# Fitting a minibinder to Haloplanus thioredoxin

A tryptophan sits just before the Cys-Gly-Pro-Cys motif of our target, thioredoxin from Haloplanus. What should a 93-residue minibinder place around it?

Target sequence: MTVRLLDFYADWCGPCDAQEPILEELVADYGNVEFEKIDVEQDQDTANAYQVQSLPTVVVENDDGVVEQFVGVTQRPAIEDALERAGV

Starting binder: GYEVEVKLDKDVDVNVLANIAEEKVKELYGDKYKKAEFPAYYEDPEEGLVEYEFLFFPKDKPYSKDDAVRAIVTYLEDKKSWIFEFEFVNENR

This is the structural model for those sequences.
Amino acid sequence: MTVRLLDFYADWCGPCDAQEPILEELVADYGNVEFEKIDVEQDQDTANAYQVQSLPTVVVENDDGVVEQFVGVTQRPAIEDALERAGV
Amino acid sequence: GYEVEVKLDKDVDVNVLANIAEEKVKELYGDKYKKAEFPAYYEDPEEGLVEYEFLFFPKDKPYSKDDAVRAIVTYLEDKKSWIFEFEFVNENR
Repeated sequence: MTVRLLDFYADWCGPCDAQEPILEELVADYGNVEFEKIDVEQDQDTANAYQVQSLPTVVVENDDGVVEQFVGVTQRPAIEDALERAGV
Repeated sequence: GYEVEVKLDKDVDVNVLANIAEEKVKELYGDKYKKAEFPAYYEDPEEGLVEYEFLFFPKDKPYSKDDAVRAIVTYLEDKKSWIFEFEFVNENR
């Protein structure tokens, strides 16, 4: 089971700066989480495929699909719960 | 900057807010800007704050933040309204 954590961001997005270190610290604690940052200005197709509407958006997914999608700066406990449900 | 109040529900579709902001930018600054596809979203539940930031880049300088116009769109509970504030990102442009 591959668990992925996606961070949808843009360089001009102020709250995205707050989200990034939370995700980086969290991923460092999990050996099997694939972390991917998606610059929505460079990859609008992927952002649209995940139906992103605003930034930041964090997606937790596994081989079965999206487990949870968070909009706005999201703290570690909520993301960890989603990662555990995804199979980490 | 400029300020506009619009009476809409707190849970209004963000695309409705985006369309209003886009129309107002055209009125204020001309049809020479393109809205970034995705707004930034802020919230503070303790303060009751919900806010979007829409960024508008010049069509001839896409993604140039220093030349951009931003619409700060904030919900005010006491007015049951969204307040739109428009400003240049860089006042010295």

All structures and binding effects here come from computation, not measurement.

Initially, the target's Trp12 meets binder Ala36, Leu55, Phe57 and Lys65. Binder Phe38 rests against a patch including target Val40, Val52 and Leu55, while binder Pro39 and Tyr41 form backbone hydrogen bonds with that leucine. Each variant faces the incumbent, the best design so far.

## Leucine 55 to alanine, lysine 65 to valine

What is the expected affinity change for this variant?

Result: An increase, and both edits stay.

Binder Ala55, on a strand, still touches target Trp12, while loop residue Val65 leaves it and grazes Asp11. Binder Glu53 and Arg70 gain hydrogen bonds to the target backbone at Gly14 and Trp12, respectively. Smaller side chains may allow a closer approach.

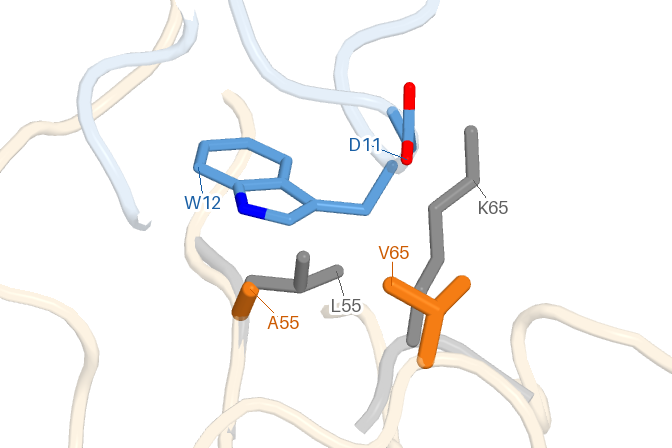
Leucine 55 to alanine and lysine 65 to valine, old binder overlaid on the new pose, with old side chains gray, new ones orange, and target Asp11 and Trp12 blue. Throughout, dashed lines are the polar contacts of just the one model drawn; the text counts only contacts that most of the models share.

## Lysine 35 to arginine, tyrosine 41 to phenylalanine

Might this variant be expected to bind more poorly?

Result: No; predicted binding is similar, and the incumbent stands.

Binder position 35 makes no lasting contact either way. Strand position 41 bonds to target Leu55 through its backbone, which needs no hydroxyl.

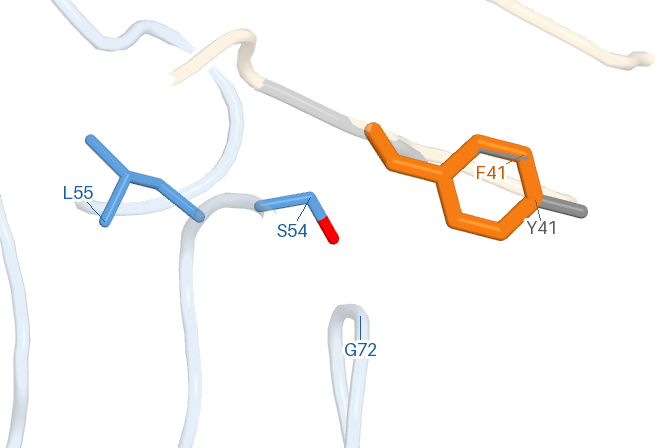
Tyrosine 41 to phenylalanine, near target Ser54, Leu55 and Gly72.

## Proline 39 to asparagine, alanine 40 to leucine, tyrosine 42 to isoleucine, tyrosine 63 to arginine

Could these edits give the binder a tighter hold?

Result: No, a far looser hold is predicted.

No reliable pose emerges. The incumbent's Ala40 nestles against target Trp12, Cys13 and Pro15, so leucine may crowd that spot, though any of the four edits could contribute.

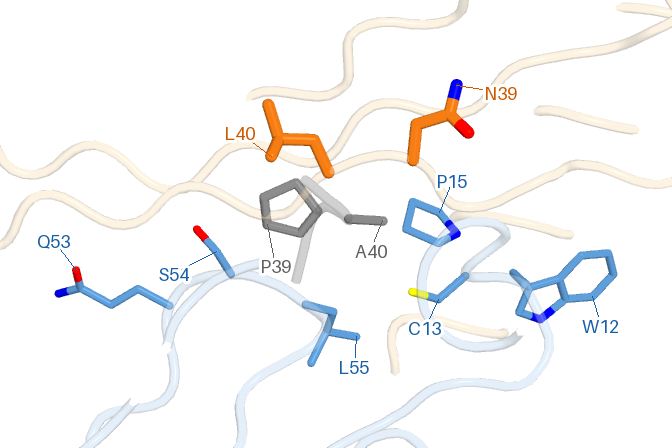
Alanine 40 to leucine and proline 39 to asparagine, near target Trp12 and Ser54.

## Alanine 55 to lysine, tyrosine 63 to leucine

Is the computed effect on affinity positive, negative, or null?

Result: Essentially null; neither edit is kept.

Binder Lys55 still meets target Trp12, and Leu63 still meets target Glu41. Elsewhere, binder Glu53 loses its hydrogen bond while Val14 gains packing against target Gln53; such changes may cancel.

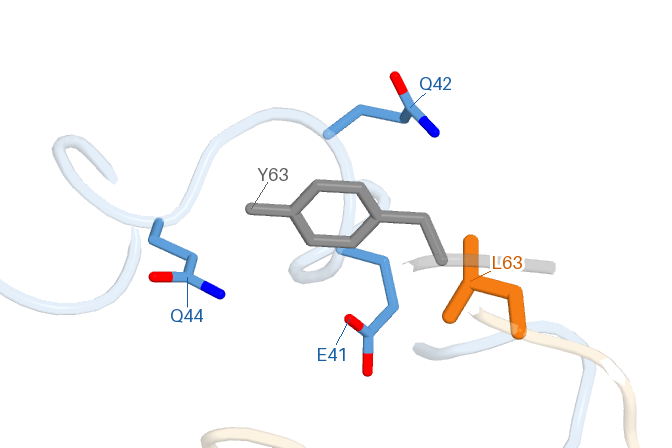
Tyrosine 63 to leucine, near target Glu41, Gln42 and Gln44.

## Alanine 40 to threonine, glutamate 53 to tyrosine, phenylalanine 57 to valine

Would you call this variant a gain or a loss for binding?

Result: Seemingly a large loss, by prediction.

The binder cannot be placed with confidence. Branched threonine may fit badly against target Trp12 and Cys13, and the other edits endanger Glu53's hydrogen bond and Phe57's packing on target Trp12 and Glu41.

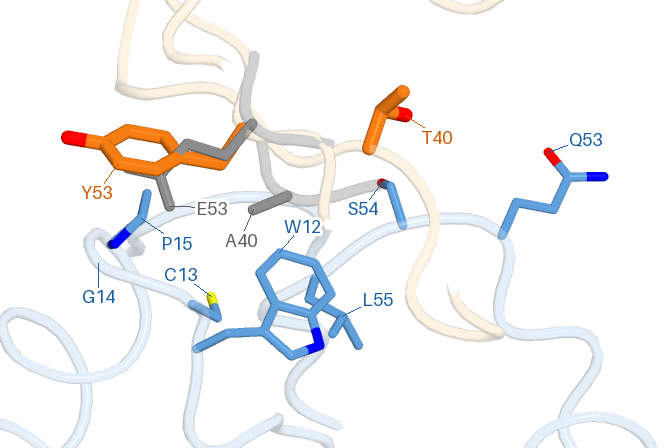
Alanine 40 to threonine and glutamate 53 to tyrosine, overlaid on the earlier pose near target Trp12 and Gly14.

## Glutamate 37 to proline, tyrosine 41 to phenylalanine

If these edits go into the binder, is the complex more or less stable?

Result: More stable in the model; this becomes the incumbent.

Binder Pro37 settles against target Gln44, which glutamate only brushed, and Val65 now packs against target Asp11 and Trp12. Phe41 keeps its backbone bond and looked neutral earlier, so proline is the likelier contributor, perhaps by stiffening its loop.

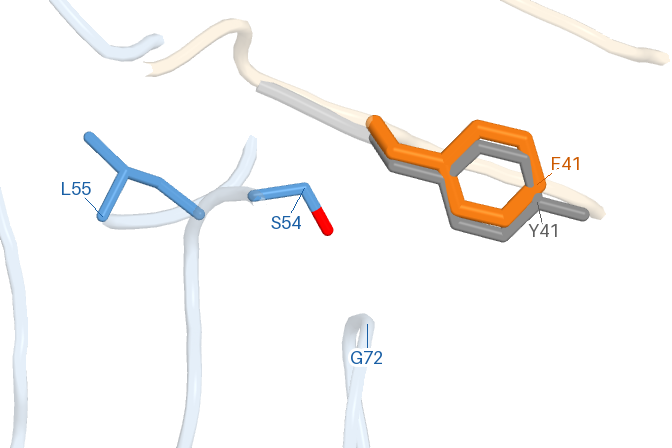
Tyrosine 41 to phenylalanine, beside target Ser54, Leu55 and Gly72.

## Proline 37 to glycine, alanine 40 to serine

What affinity change should we expect here?

Result: A decrease, so the incumbent remains.

Binder Gly37 gives up the contact with target Gln44 and may loosen the loop. Ser40 keeps alanine's contacts and adds target Leu55, but brings a hydroxyl into largely nonpolar surroundings. Either could cost.

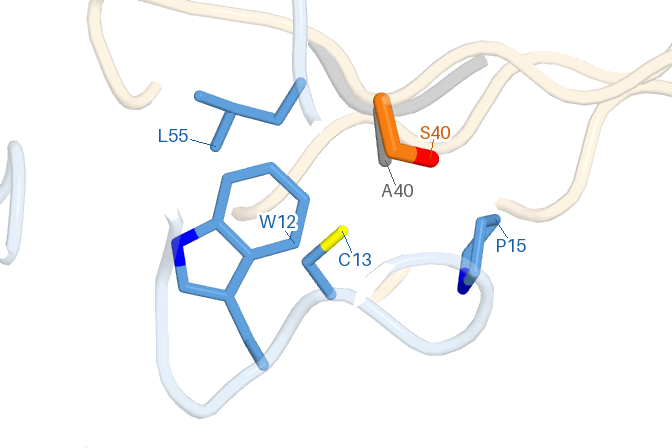
Alanine 40 to serine, among target Trp12, Cys13, Pro15 and Leu55.

## Alanine 40 to glycine, tyrosine 63 to proline

Might this pair make binding poorer?

Result: Yes, much poorer binding is expected.

Binder Gly40 only skims target Trp12, Cys13 and Leu55, and loop residue Pro63 loses tyrosine's contact with target Glu41. Thinning both contacts with nothing gained may be too much in this setting.

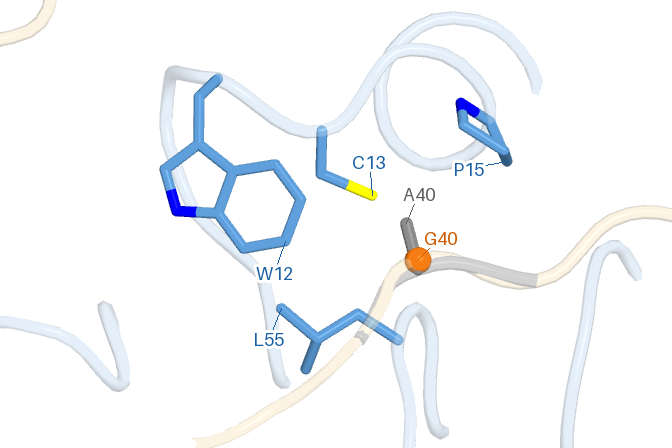
Alanine 40 to glycine, among target Trp12, Cys13, Pro15 and Leu55.

## Proline 39 to threonine, alanine 40 to glycine, glutamate 47 to threonine, lysine 79 to glutamate

Could this combination tighten the binder's hold?

Result: No, the modelled hold stays similar, and nothing carries forward.

Unlike proline, threonine has a backbone NH, and binder Thr39 bonds to target Gln53 as well as Leu55. Binder Phe38 also reaches target Trp12 and Gln44. These gains may offset packing lost at Gly40 and Val65. Binder positions 47 and 79 make no steady contact.

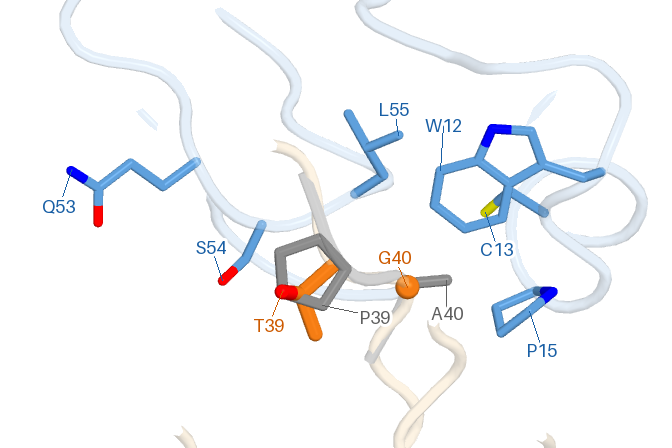
Proline 39 to threonine and alanine 40 to glycine, near target Trp12, Gln53 and Leu55.

## Alanine 40 to glutamate, glutamate 53 to arginine, phenylalanine 57 to lysine

Is the predicted effect on affinity positive, negative, or null?

Result: Strongly negative.

Without a trustworthy pose, we can only infer why. Binder Glu40 would push a charge against target Trp12 and Pro15, while the other edits replace a hydrogen-bond acceptor and an aromatic ring with positive side chains.

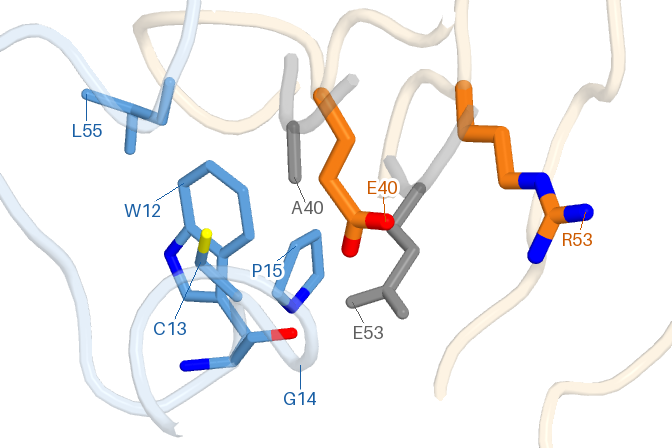
Alanine 40 to glutamate and glutamate 53 to arginine, near target Trp12, Gly14 and Pro15.

## Proline 39 to threonine, tyrosine 42 to aspartate, tyrosine 63 to proline, isoleucine 72 to threonine

In your view, is this a gain or a loss for binding?

Result: A predicted gain, and all four edits carry forward.

Binder Thr39 again adds the backbone bond to target Gln53, and Phe38 again reaches target Trp12 and Gln44. Binder Asp42 retains target Pro15 but loses Val73, Pro63 leaves target Glu41, and Thr72 has no lasting contact. The extended backbone pairing plausibly outweighs the losses, though no edit is isolated.

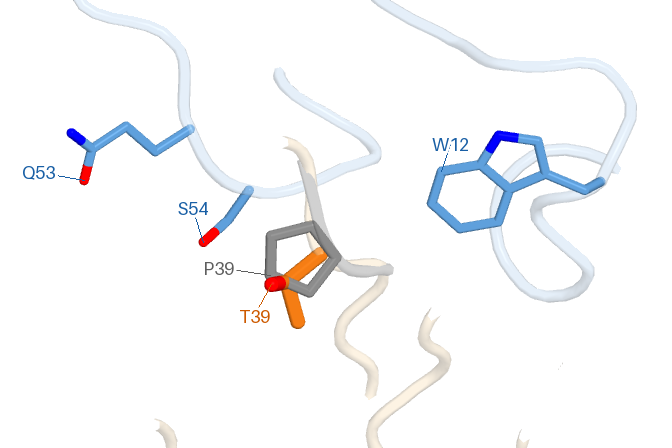
Proline 39 to threonine, near target Trp12, Gln53 and Ser54.

## Phenylalanine 41 to tyrosine, alanine 55 to tyrosine

With these edits, would the complex be more or less stable?

Result: Far less stable, as computed.

No dependable pose is found. Earlier designs accommodate Tyr41, so suspicion falls on binder Tyr55, whose rigid ring may crowd target Trp12 where flexible lysine does not.

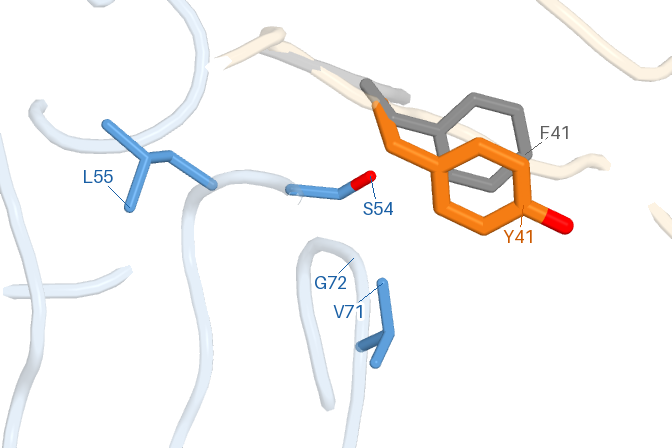
Phenylalanine 41 to tyrosine, near target Leu55, Val71 and Gly72.

## Lysine 35 to arginine, leucine 76 to lysine

What is the expected change in affinity?

Result: None to speak of; the incumbent stays.

Both binder positions lie on strands and lack steady target contact before and after, which probably explains the indifference.

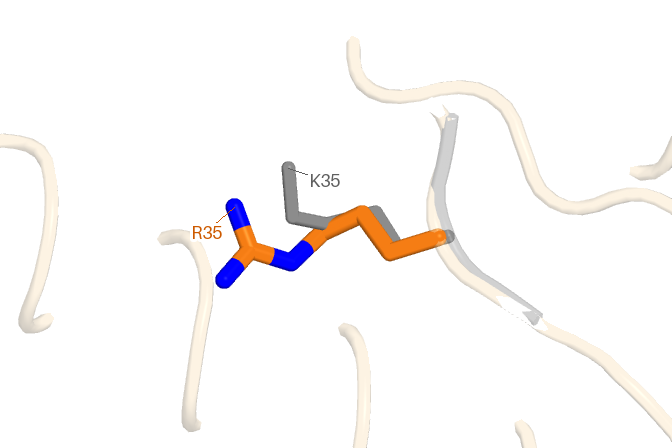
Lysine 35 to arginine, with no target residue near enough to draw.

## Alanine 36 to serine, threonine 39 to histidine, alanine 40 to glycine

Might we expect this variant to bind more poorly?

Result: No; it is predicted to bind better and becomes the incumbent.

Binder Ser36 turns a glancing contact with target Glu41 into a hydrogen bond. His39 keeps the backbone pairing, packs against target Gln53 and Ser54, and hydrogen-bonds to that serine. Gly40 again packs only lightly, so the new loop contacts seem the likelier source of the gain.

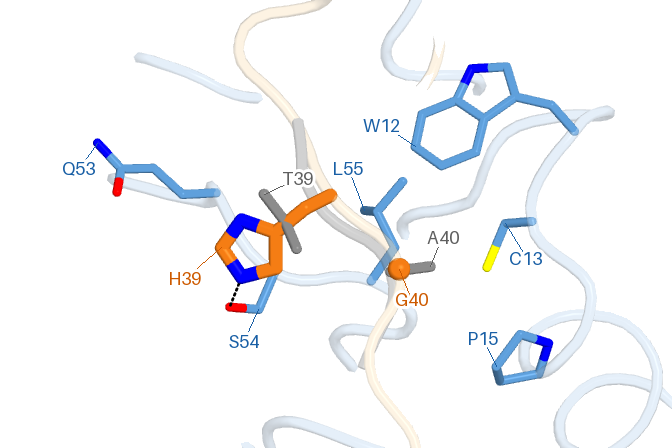
Threonine 39 to histidine and alanine 40 to glycine, near target Trp12, Gln53 and Ser54.

## Serine 36 to lysine, phenylalanine 41 to tyrosine, alanine 55 to tyrosine

Could these edits strengthen the hold on the target?

Result: No, the computed hold is far looser.

Binder Lys36 forms a salt bridge with target Glu41, Tyr41 reaches target Val71 and Gly72, and Tyr55 bonds to target Trp12's backbone. Yet binder Arg70 loses its own bond there, and Phe57 and Val65 lose target Glu41 and Asp11, respectively. Tyr55 may displace its neighbours, though the contacts alone hardly explain so large a drop.

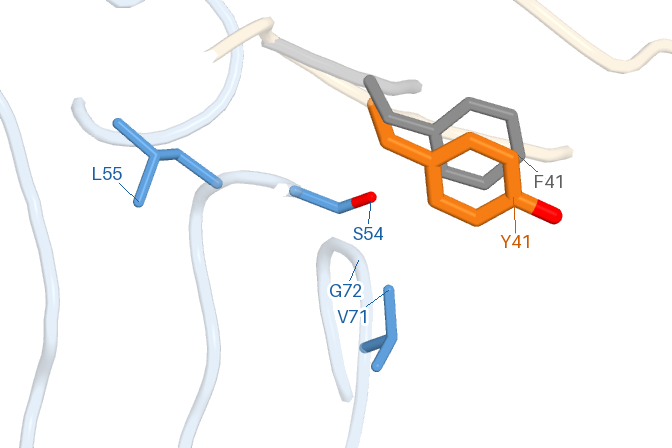
Phenylalanine 41 to tyrosine, beside target Leu55, Val71 and Gly72.

## Phenylalanine 41 to lysine, phenylalanine 57 to leucine

Is the modelled effect on affinity positive, negative, or null?

Result: Negative, and neither edit is kept.

Binder Lys41 preserves the backbone bond to target Leu55, but Leu57 scarcely reaches target Glu41. Losing the aromatic rings may weaken packing more than a new hydrogen bond between binder Pro63's backbone and target Gln42 can repay.

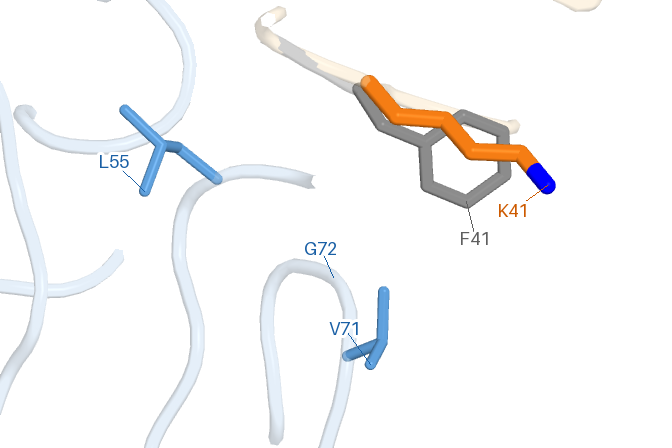
Phenylalanine 41 to lysine, near target Leu55, Val71 and Gly72.

## What does this target want?

The best design is the variant that introduces Ser36, His39 and Gly40. It is predicted to bind far better than the start, with a confidently modelled interface.

Final binder: GYEVEVKLDKDVDVNVLANIAEEKVKELYGDKYKKSPFHGFDEDPEEGLVEYEFAFFPKDKPPSVDDAVRATVTYLEDKKSWIFEFEFVNENR

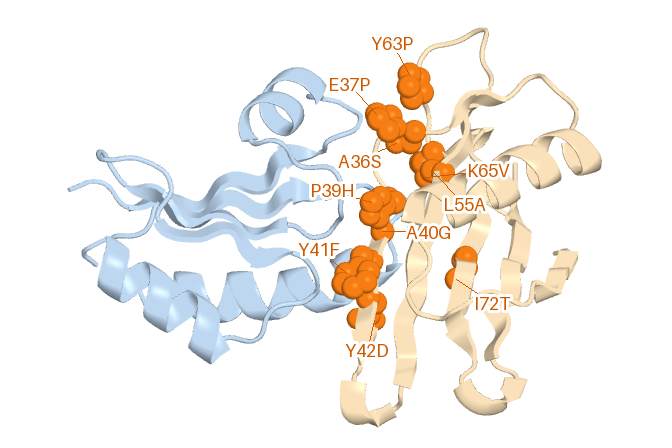
The final complex, target pale blue and binder pale orange, with side chains changed from the start as orange spheres.

The predictions favor backbone pairing from binder positions 39 and 41 to the target's Gln53–Leu55 loop, with histidine at 39 also engaging target Ser54 and Phe38 covering the neighbouring nonpolar patch. Around target Trp12, they favor compact binder residues: alanine at 55, valine at 65, and alanine at 40, or glycine when accompanied by the extra backbone pairing at 39.

They also favor keeping binder Glu53 and Arg70 bonded to the target backbone, Pro37 against target Gln44, and Ser36's hydroxyl and Phe57's ring beside target Glu41. They discourage anything larger than alanine at 40, tyrosine at 55, and replacing Phe57, although each warning rests on edits made in combination.